# Side-chain changes in a minibinder against an anti-sigma factor antagonist

The target is an anti-sigma factor antagonist from Chloroflexota.

Target sequence: MALTTRTVGNVTVLELTGRFDAHMAPALLEWYGKLRTAQVVVNLAGVNFIDSSALAALTGGMKRCRQQKGDLKLCALQQPVQVIFELTRMNRAFEIFPSETEAIASFTH

Starting minibinder sequence: MKEIMKKILSESIKEFRKMKKETKNEDVKKKISGVIKLLKLIRDNGDILSKFSLDDIREMTENMKEIVKLLMKQ

Predicted structure:
């Protein structure tokens, strides 16, 4: 599991690759602690597995961003991950986009 | 309506805590802990909870219980 950070204007992009489970959740929580912006896109194009611990970690990040007048948005879900969001209904809680470009654009109007 | 959804979430959390005590499998315990943490986040944050319908909450909790029960049989 790897974390990559990029900045596009006022949007911070977090790229995740590999399995997103309980082993990765602490690293993501540490990443949130270093975050200087409130507009976040999490790019899941490289993520082939997600569980409830990972969903909780994403939800905590979304709450943090919204408390700071921003948001945490998702993009590029692979089909196995999309199924998990649908089964858990977490697709209701997040704004999810087909591409990183669309997710970033959503912050600018 | 939110009060009904919160009640369903609280009752489900109690059930997951019981399931966590019943299993001796540490990996399953960790998965159940993740479910409990997620349900608490949804229940305790009104702006998140407002994104769900009552049917969403019922389906979510039922689906998660089925998954956990299957994991506990292993």
């Amino acid at each position: 599991m790897a974390l990559t950070t990029r900045t596009v204007g006022n949007v911070t992009v977090l790229e995740l690759t590999g399995r997103f489970d309980a082993h990765m959740a602490p690293a993501l929580l540490e990443w949130y602690g270093k975050l200087r912006t409130a507009q976040v896109v999490v790019n899941l194009a490289g993520v082939n597995f997600i569980d409830s611990s990972a969903l909780a970690a994403l939800t905590g990040g979304m709450k943090r961003c919204r408390q700071q007048k921003g948001d945490l948005k998702l993009c590029a879900l692979q089909q196995p991950v999309q199924v998990i969001f649908e089964l858990t209904r977490m697709n209701r809680a997040f704004e999810i986009f087909p591409s990183e470009t669309e997710a970033i654009a959503s912050f600018t109007h | 309506m939110k009060e009904i959804m919160k009640k369903i979430l609280s009752e489900s959390i109690k059930e997951f805590r019981k399931m966590k005590k019943e299993t001796k499998n540490e990996d399953v315990k960790k998965k159940i802990s993740g479910v409990i943490k997620l349900l608490k986040l949804i229940r305790d944050n009104g702006d998140i909870l407002s994104k769900f319908s009552l049917d969403d909450i019922r389906e979510m909790t039922e689906n998660m219980k089925e998954i956990v029960k299957l994991l506990m049989k292993q």

All structures and outcomes here are computed predictions, and none rests on a binding measurement.

## Helix 2 and the target's S52–A56 surface

The first variant, K37F, is predicted to impair binding. In the starting design, K37 on the binder's second helix rests against the target's A56. With phenylalanine the complex cannot be modelled reliably, so its contacts are unknown. A rigid aromatic ring may fit this spot less well than a flexible chain with a polar tip.

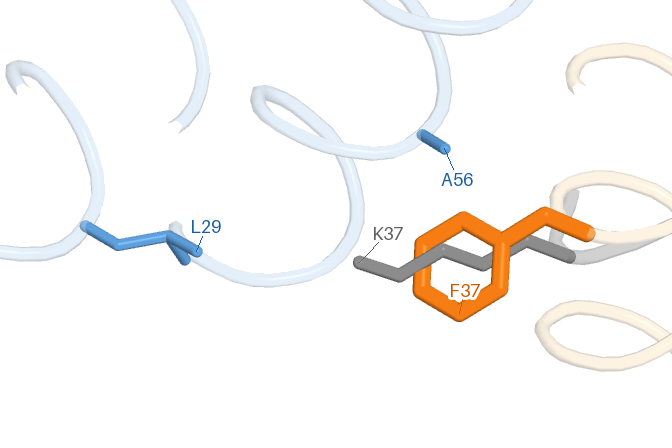
K37F near the target's L29 and A56, with the old side chain in gray, the new one in orange and target residues in blue. In every panel, a dashed line is a polar contact in that particular model; the discussion ignores those that don't recur across predictions.

G34N, one turn earlier on that helix, is expected to hurt. The binder's G34 only grazes the target's S52, S53 and A56, and with asparagine the binder's placement becomes uncertain. Glycine has no side chain and may let the helix approach more closely than asparagine allows.

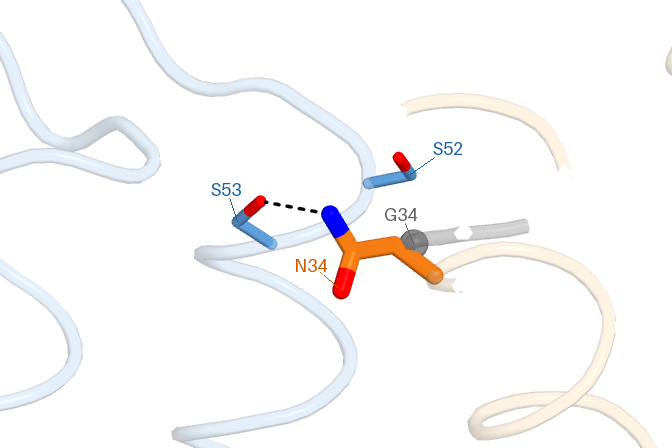
G34N beside the target's S52 and S53.

## The contacts around the target's R89 and R92

With F52D and D56I together, predicted affinity decreases sharply. The binder's F52, in the loop before helix 4, lies against the target's R89, M90, R92 and A93. Its D56, on helix 4, touches both arginines and forms a salt bridge with R92. The variant, which has no dependable bound structure, removes an aromatic surface and the acid of that bridge at once, and either loss could matter.

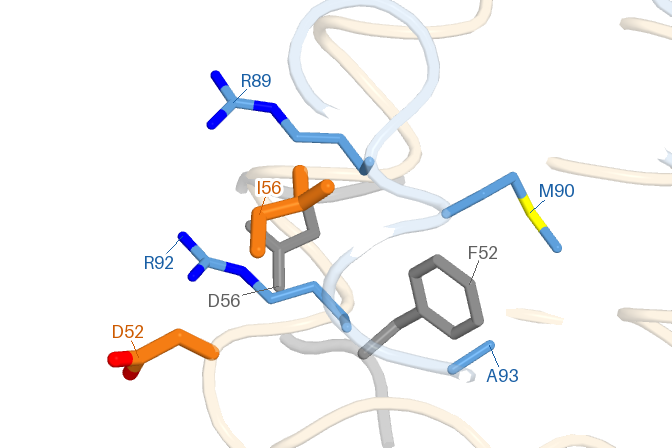
F52D and D56I, laid onto the earlier design's pose, with the target's R89, M90, R92 and A93.

D56W alone is predicted to impair binding severely, and the binder's position on the target is left unresolved. Tryptophan can stack against arginine, but it cannot replace the charge pairing with the target's R92, and it probably needs more room than this site offers.

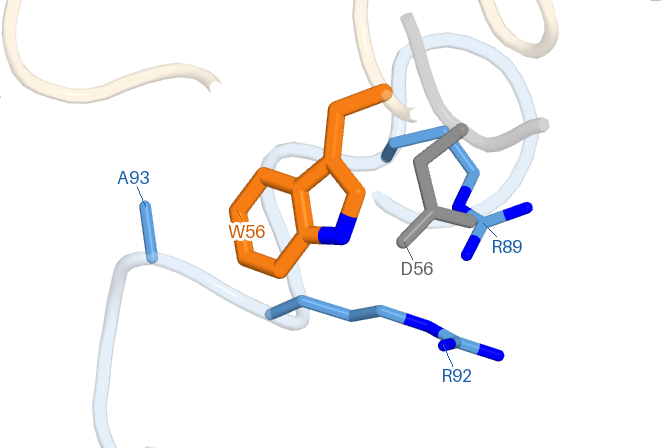
D56W with the target's R89, R92 and A93.

Combining E59K and M60Q is also expected to hurt considerably. On helix 4 of the binder, E59 lies against the target's R89, and M60 against T88 and R89. No reliable arrangement emerges for the variant. Lysine would bring positive charge near an arginine and glutamine would make a nonpolar contact polar, but these effects cannot be separated.

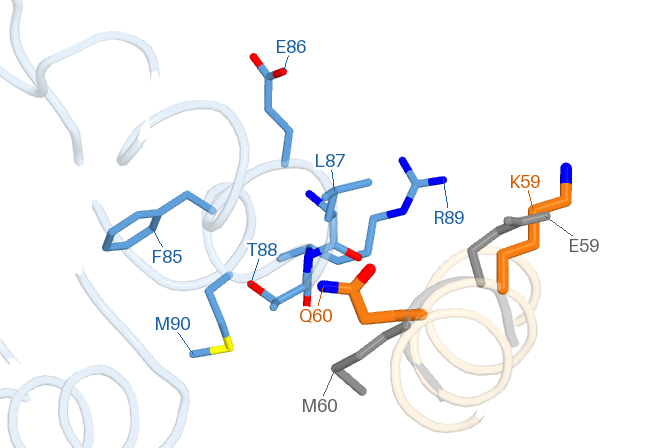
E59K and M60Q, laid onto the earlier design's pose, with the target's segment from F85 to M90.

The pair F52Y and D56E brings a large decrease in predicted affinity. Both changes are conservative, adding a hydroxyl to the binder's ring and a methylene to its acid, yet the complex is no longer well defined. The fit around the target's R89 and R92 may be tight, although this variant cannot show which addition matters.

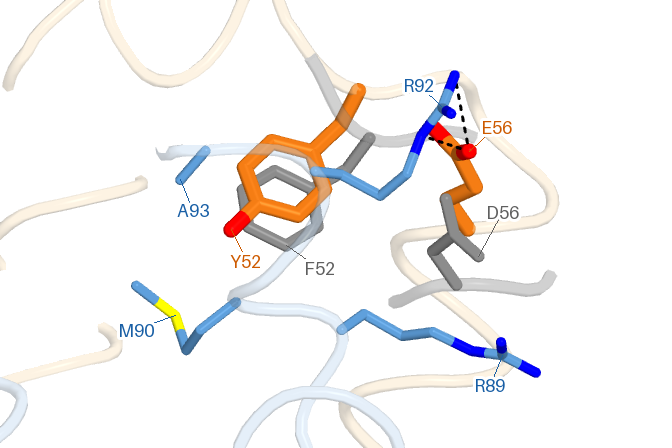
F52Y and D56E with the target's R89, M90, R92 and A93.

## The target's S52 and the middle of the interface

V35T is predicted to improve binding greatly. V35, on the binder's helix 2, touches the target's S52 and hydrogen-bonds to it through the backbone. Threonine instead bonds to S52 through its side chain, while a backbone bond from the binder's K31 to that serine disappears. Threonine has nearly the shape of valine, so the likely benefit is a polar partner for the serine without added bulk. This variant becomes the best design so far, and T35 is carried forward.

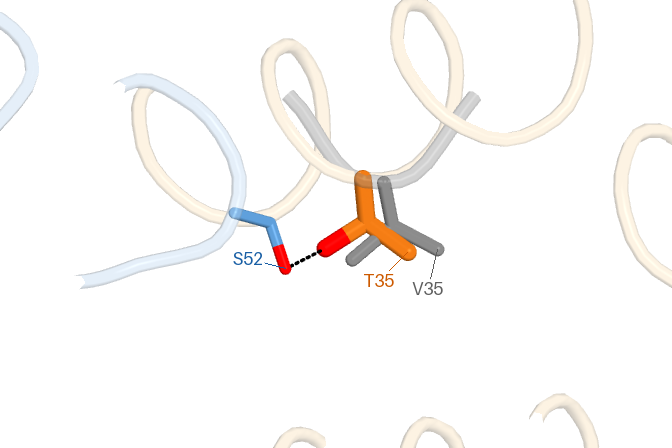
V35T beside the target's S52.

Making L38I and K51Q together is expected to hurt badly. The binder's L38, on helix 2, sits against the target's L55, A56 and M90, while its K51, on helix 3, touches the target's A93 and lies near the like-charged R66. The variant cannot be placed with any certainty. Isoleucine branches closer to the backbone and may fit the nonpolar patch poorly, outweighing any relief of repulsion by glutamine, but neither change is tested alone.

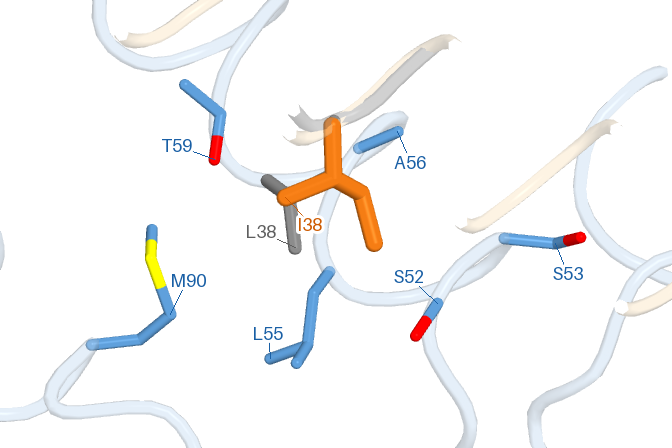
L38I, laid onto the earlier design's pose, with target residues including L55, A56, T59 and M90.

K29I leaves predicted affinity essentially unchanged. Neither lysine nor isoleucine at this helix 2 position keeps in contact with the target, which probably explains why losing the charge matters so little. The change is not kept.

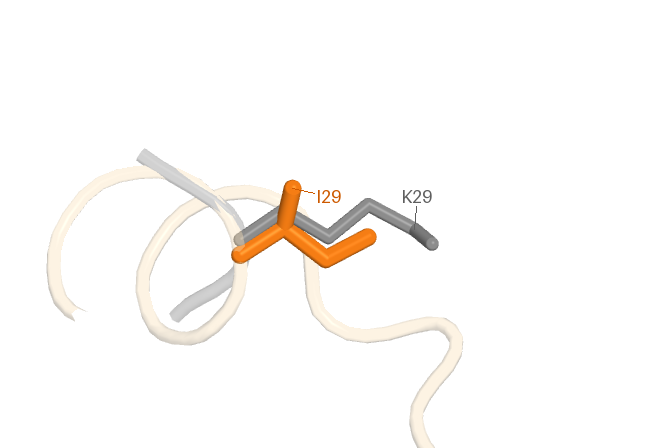
K29I, with no target residue close enough to be drawn.

## Helix 3, helix 4 and the loop between them

A variant with I48H and M64N is predicted to bind much more weakly than the best design so far. The binder's I48, on helix 3, meets the target's M62, and its M64, on helix 4, meets T88. Both nonpolar side chains become polar, and no trustworthy complex results. Poorer hydrophobic contact is a plausible cause, at one site or both.

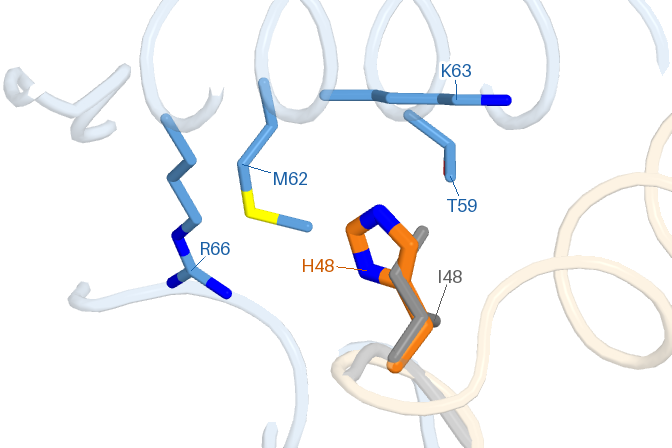
I48H with the target's T59, M62, K63 and R66.

For F52W, predicted affinity decreases steeply. The binder's phenylalanine touches the target's R89, M90, R92 and A93, whereas the tryptophan variant has no settled placement. Aromatic character alone is apparently not enough, and the larger double ring may crowd the site.

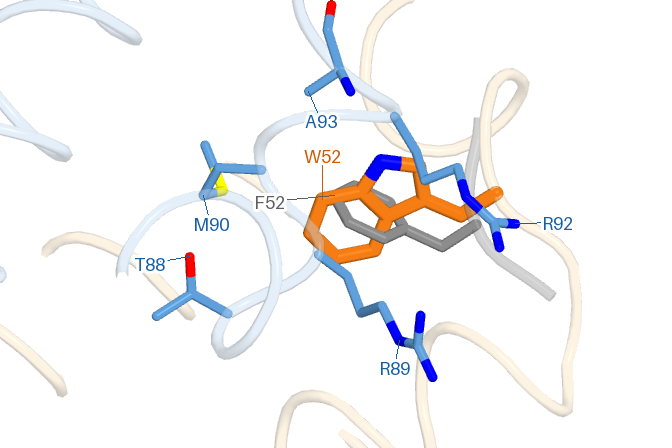
F52W with the target's T88, R89, M90, R92 and A93.

I48Y with E59D is expected to impair binding strongly. The first change puts a large ring where the binder's isoleucine meets the target's M62, and the second shortens the acid lying against the target's R89. The resulting structure is too uncertain to read, so crowding and lost reach both remain possible explanations.

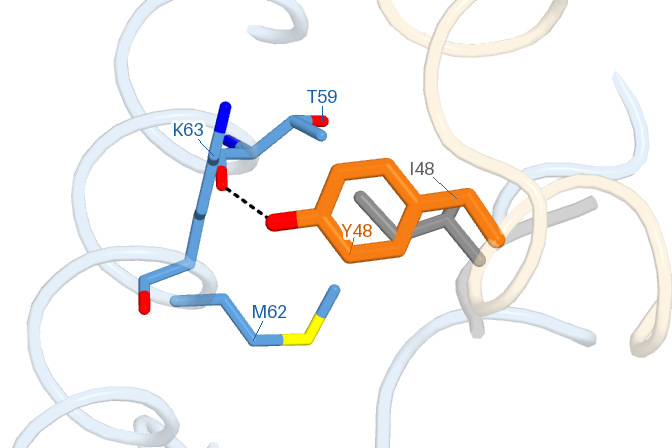
I48Y with the target's T59, M62 and K63.

## Charged and peripheral positions

K31E together with G46D is expected to help. In the best design so far, K31 on the binder's helix 2 lies near the target's R19, another positive charge. Glutamate removes that pairing and hydrogen-bonds to both the side chain and the backbone of the target's S52, with a further bond from its own backbone, although it now sits near the target's acidic D51. The binder's T35 switches from a side-chain bond with S52 to a backbone bond.

Position 46, on the binder's helix 3, makes no lasting target contact as either residue. The new bonds offer one explanation for the gain, but aspartate could also steady the helix better than glycine, so neither change can claim it alone. Both are carried forward with T35 as the best design so far.

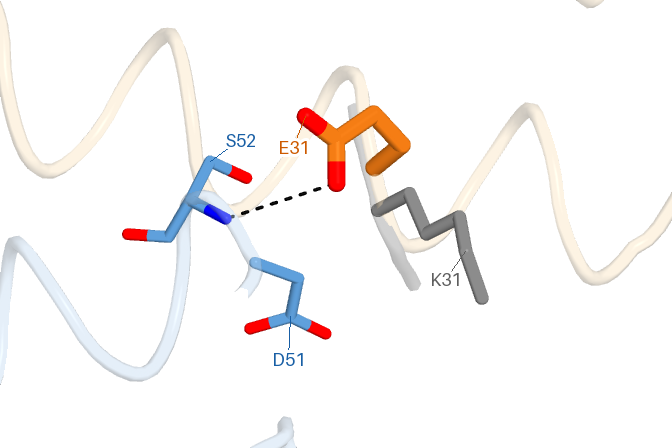
K31E with the target's D51 and S52.

D56E, now made by itself, is predicted to impair binding severely. The binder's glutamate still touches the target's R92 and forms the salt bridge, but it loses aspartate's contact with R89. Elsewhere, the binder's I42 gains contact with the target's M90. These shifts hardly account for so large a loss, but the result suggests that the length of the acid matters as well as its charge.

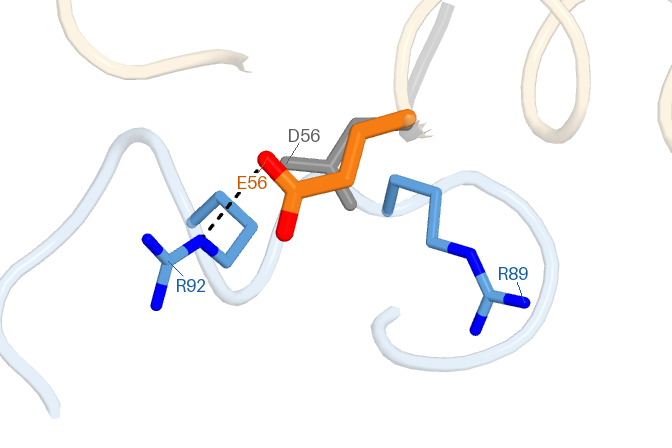
D56E with the target's R89 and R92.

T61V and M64F together make little difference to predicted affinity. On the binder's helix 4, position 61 has no persistent target contact before or after, and F64 rests on the target's T88 as methionine does. The binder's T35 regains its side-chain bond to the target's S52, while its E59 loses a salt bridge that the best design so far makes with the target's R89. Position 64 seems able to accept another large nonpolar residue, but neither change is retained.

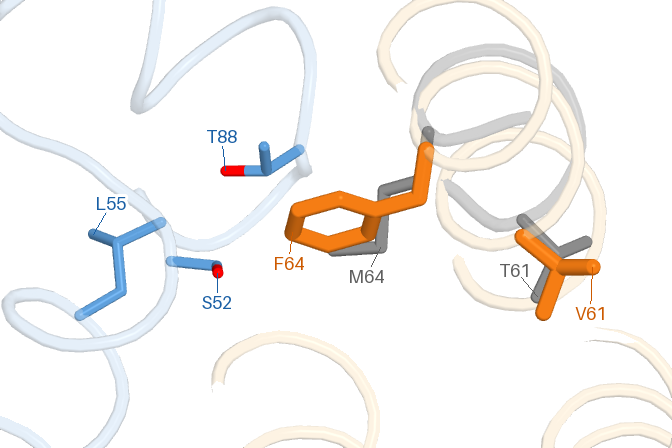
M64F and T61V with the target's S52, L55 and T88.

K37Q is expected neither to help nor to hurt, and is not adopted. Glutamine lies against the target's A56 just as the binder's lysine does. Set beside K37F, this suggests that the position suits a flexible chain with a polar end and does not need a positive charge.

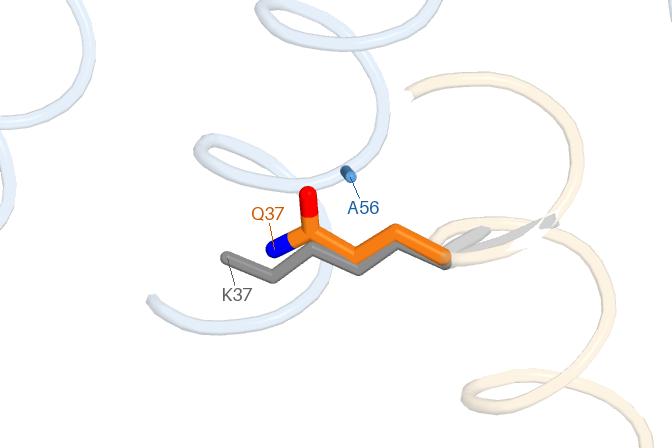
K37Q beside the target's A56.

With E11K and E66I, predicted affinity stays about level. These binder positions, on helices 1 and 4, lack steady contact with the target in either form, which is consistent with the tolerance of a reversed and a removed charge. The best design so far stands.

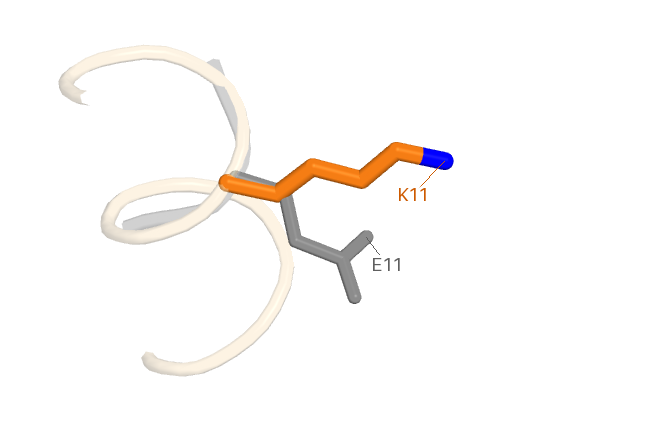
E11K, with no target residue close enough to be drawn.

## The R89–A93 patch of the target

D56Y is expected to hurt greatly. It gives up the binder's salt bridge with the target's R92, and the complex cannot be modelled dependably. Tyrosine, tryptophan and glutamate each cause a large predicted loss here as single changes, which points to a need for a side chain both short and acidic.

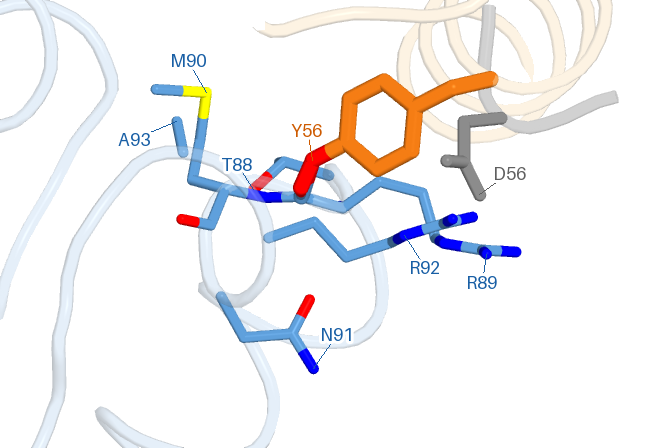
D56Y with the target's segment from T88 to A93.

F52Y on its own is predicted to impair binding. The binder's tyrosine keeps contact with the target's R89, R92 and A93 and adds a hydrogen bond to the R89 backbone, but it no longer touches M90. The binder's K51 also loses its contact with the target's A93 and its proximity to R66, while its E31 gains contact with the target's S52. The new bond apparently does not repay the disturbed nonpolar fit, and phenylalanine stays.

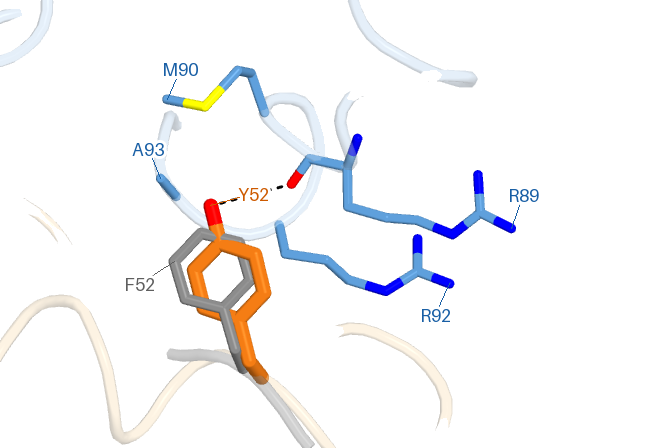
F52Y with the target's R89, M90, R92 and A93.

## What the target favors in a binder

The best design overall carries K31E, V35T and G46D. Its interface is modelled with confidence, and it is predicted to bind far better than the starting design.

Final minibinder sequence: MKEIMKKILSESIKEFRKMKKETKNEDVKKEISGTIKLLKLIRDNDDILSKFSLDDIREMTENMKEIVKLLMKQ

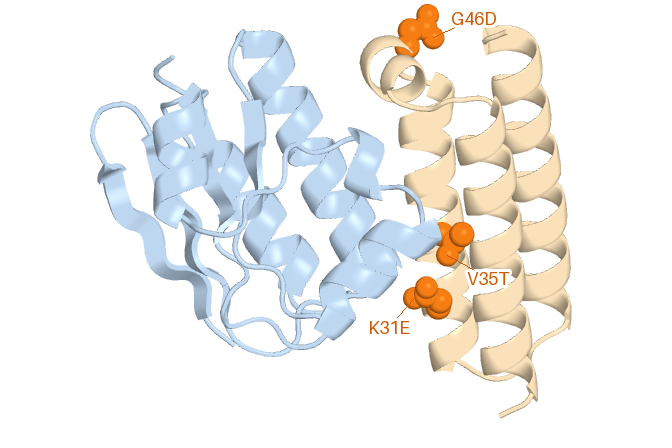
The whole final complex, with the target in pale blue, the binder in pale orange and side chains that differ from the start as orange spheres.

The predictions favor polar partners for the target's S52. Threonine at binder position 35 gives the only gain traced to a single change, and glutamate at 31 adds hydrogen bonds, though its benefit is seen only alongside D46. Nearby, the binder does better with glycine than asparagine at 34, and with lysine or glutamine than phenylalanine at 37.

Across the middle, the favored design keeps nonpolar side chains: binder L38 against the target's L55, A56 and M90, L41 against A56 and T59, and I48 against M62. On helix 4, binder M60 and M64 cover the target's T88, and E59 pairs with its R89. Binder N45 hydrogen-bonds to the target's K63, and binder N63 to the backbone of its L87. These positions are either unvaried or changed only in pairs, so their individual importance is less certain.

The clearest requirements lie at the target's R89 to A93, where the predictions favor phenylalanine at binder position 52 and aspartate at 56. They argue against enlarging either residue, even by a hydroxyl or a methylene, and against exchanging the short acid opposite the target's R92 for an aromatic ring.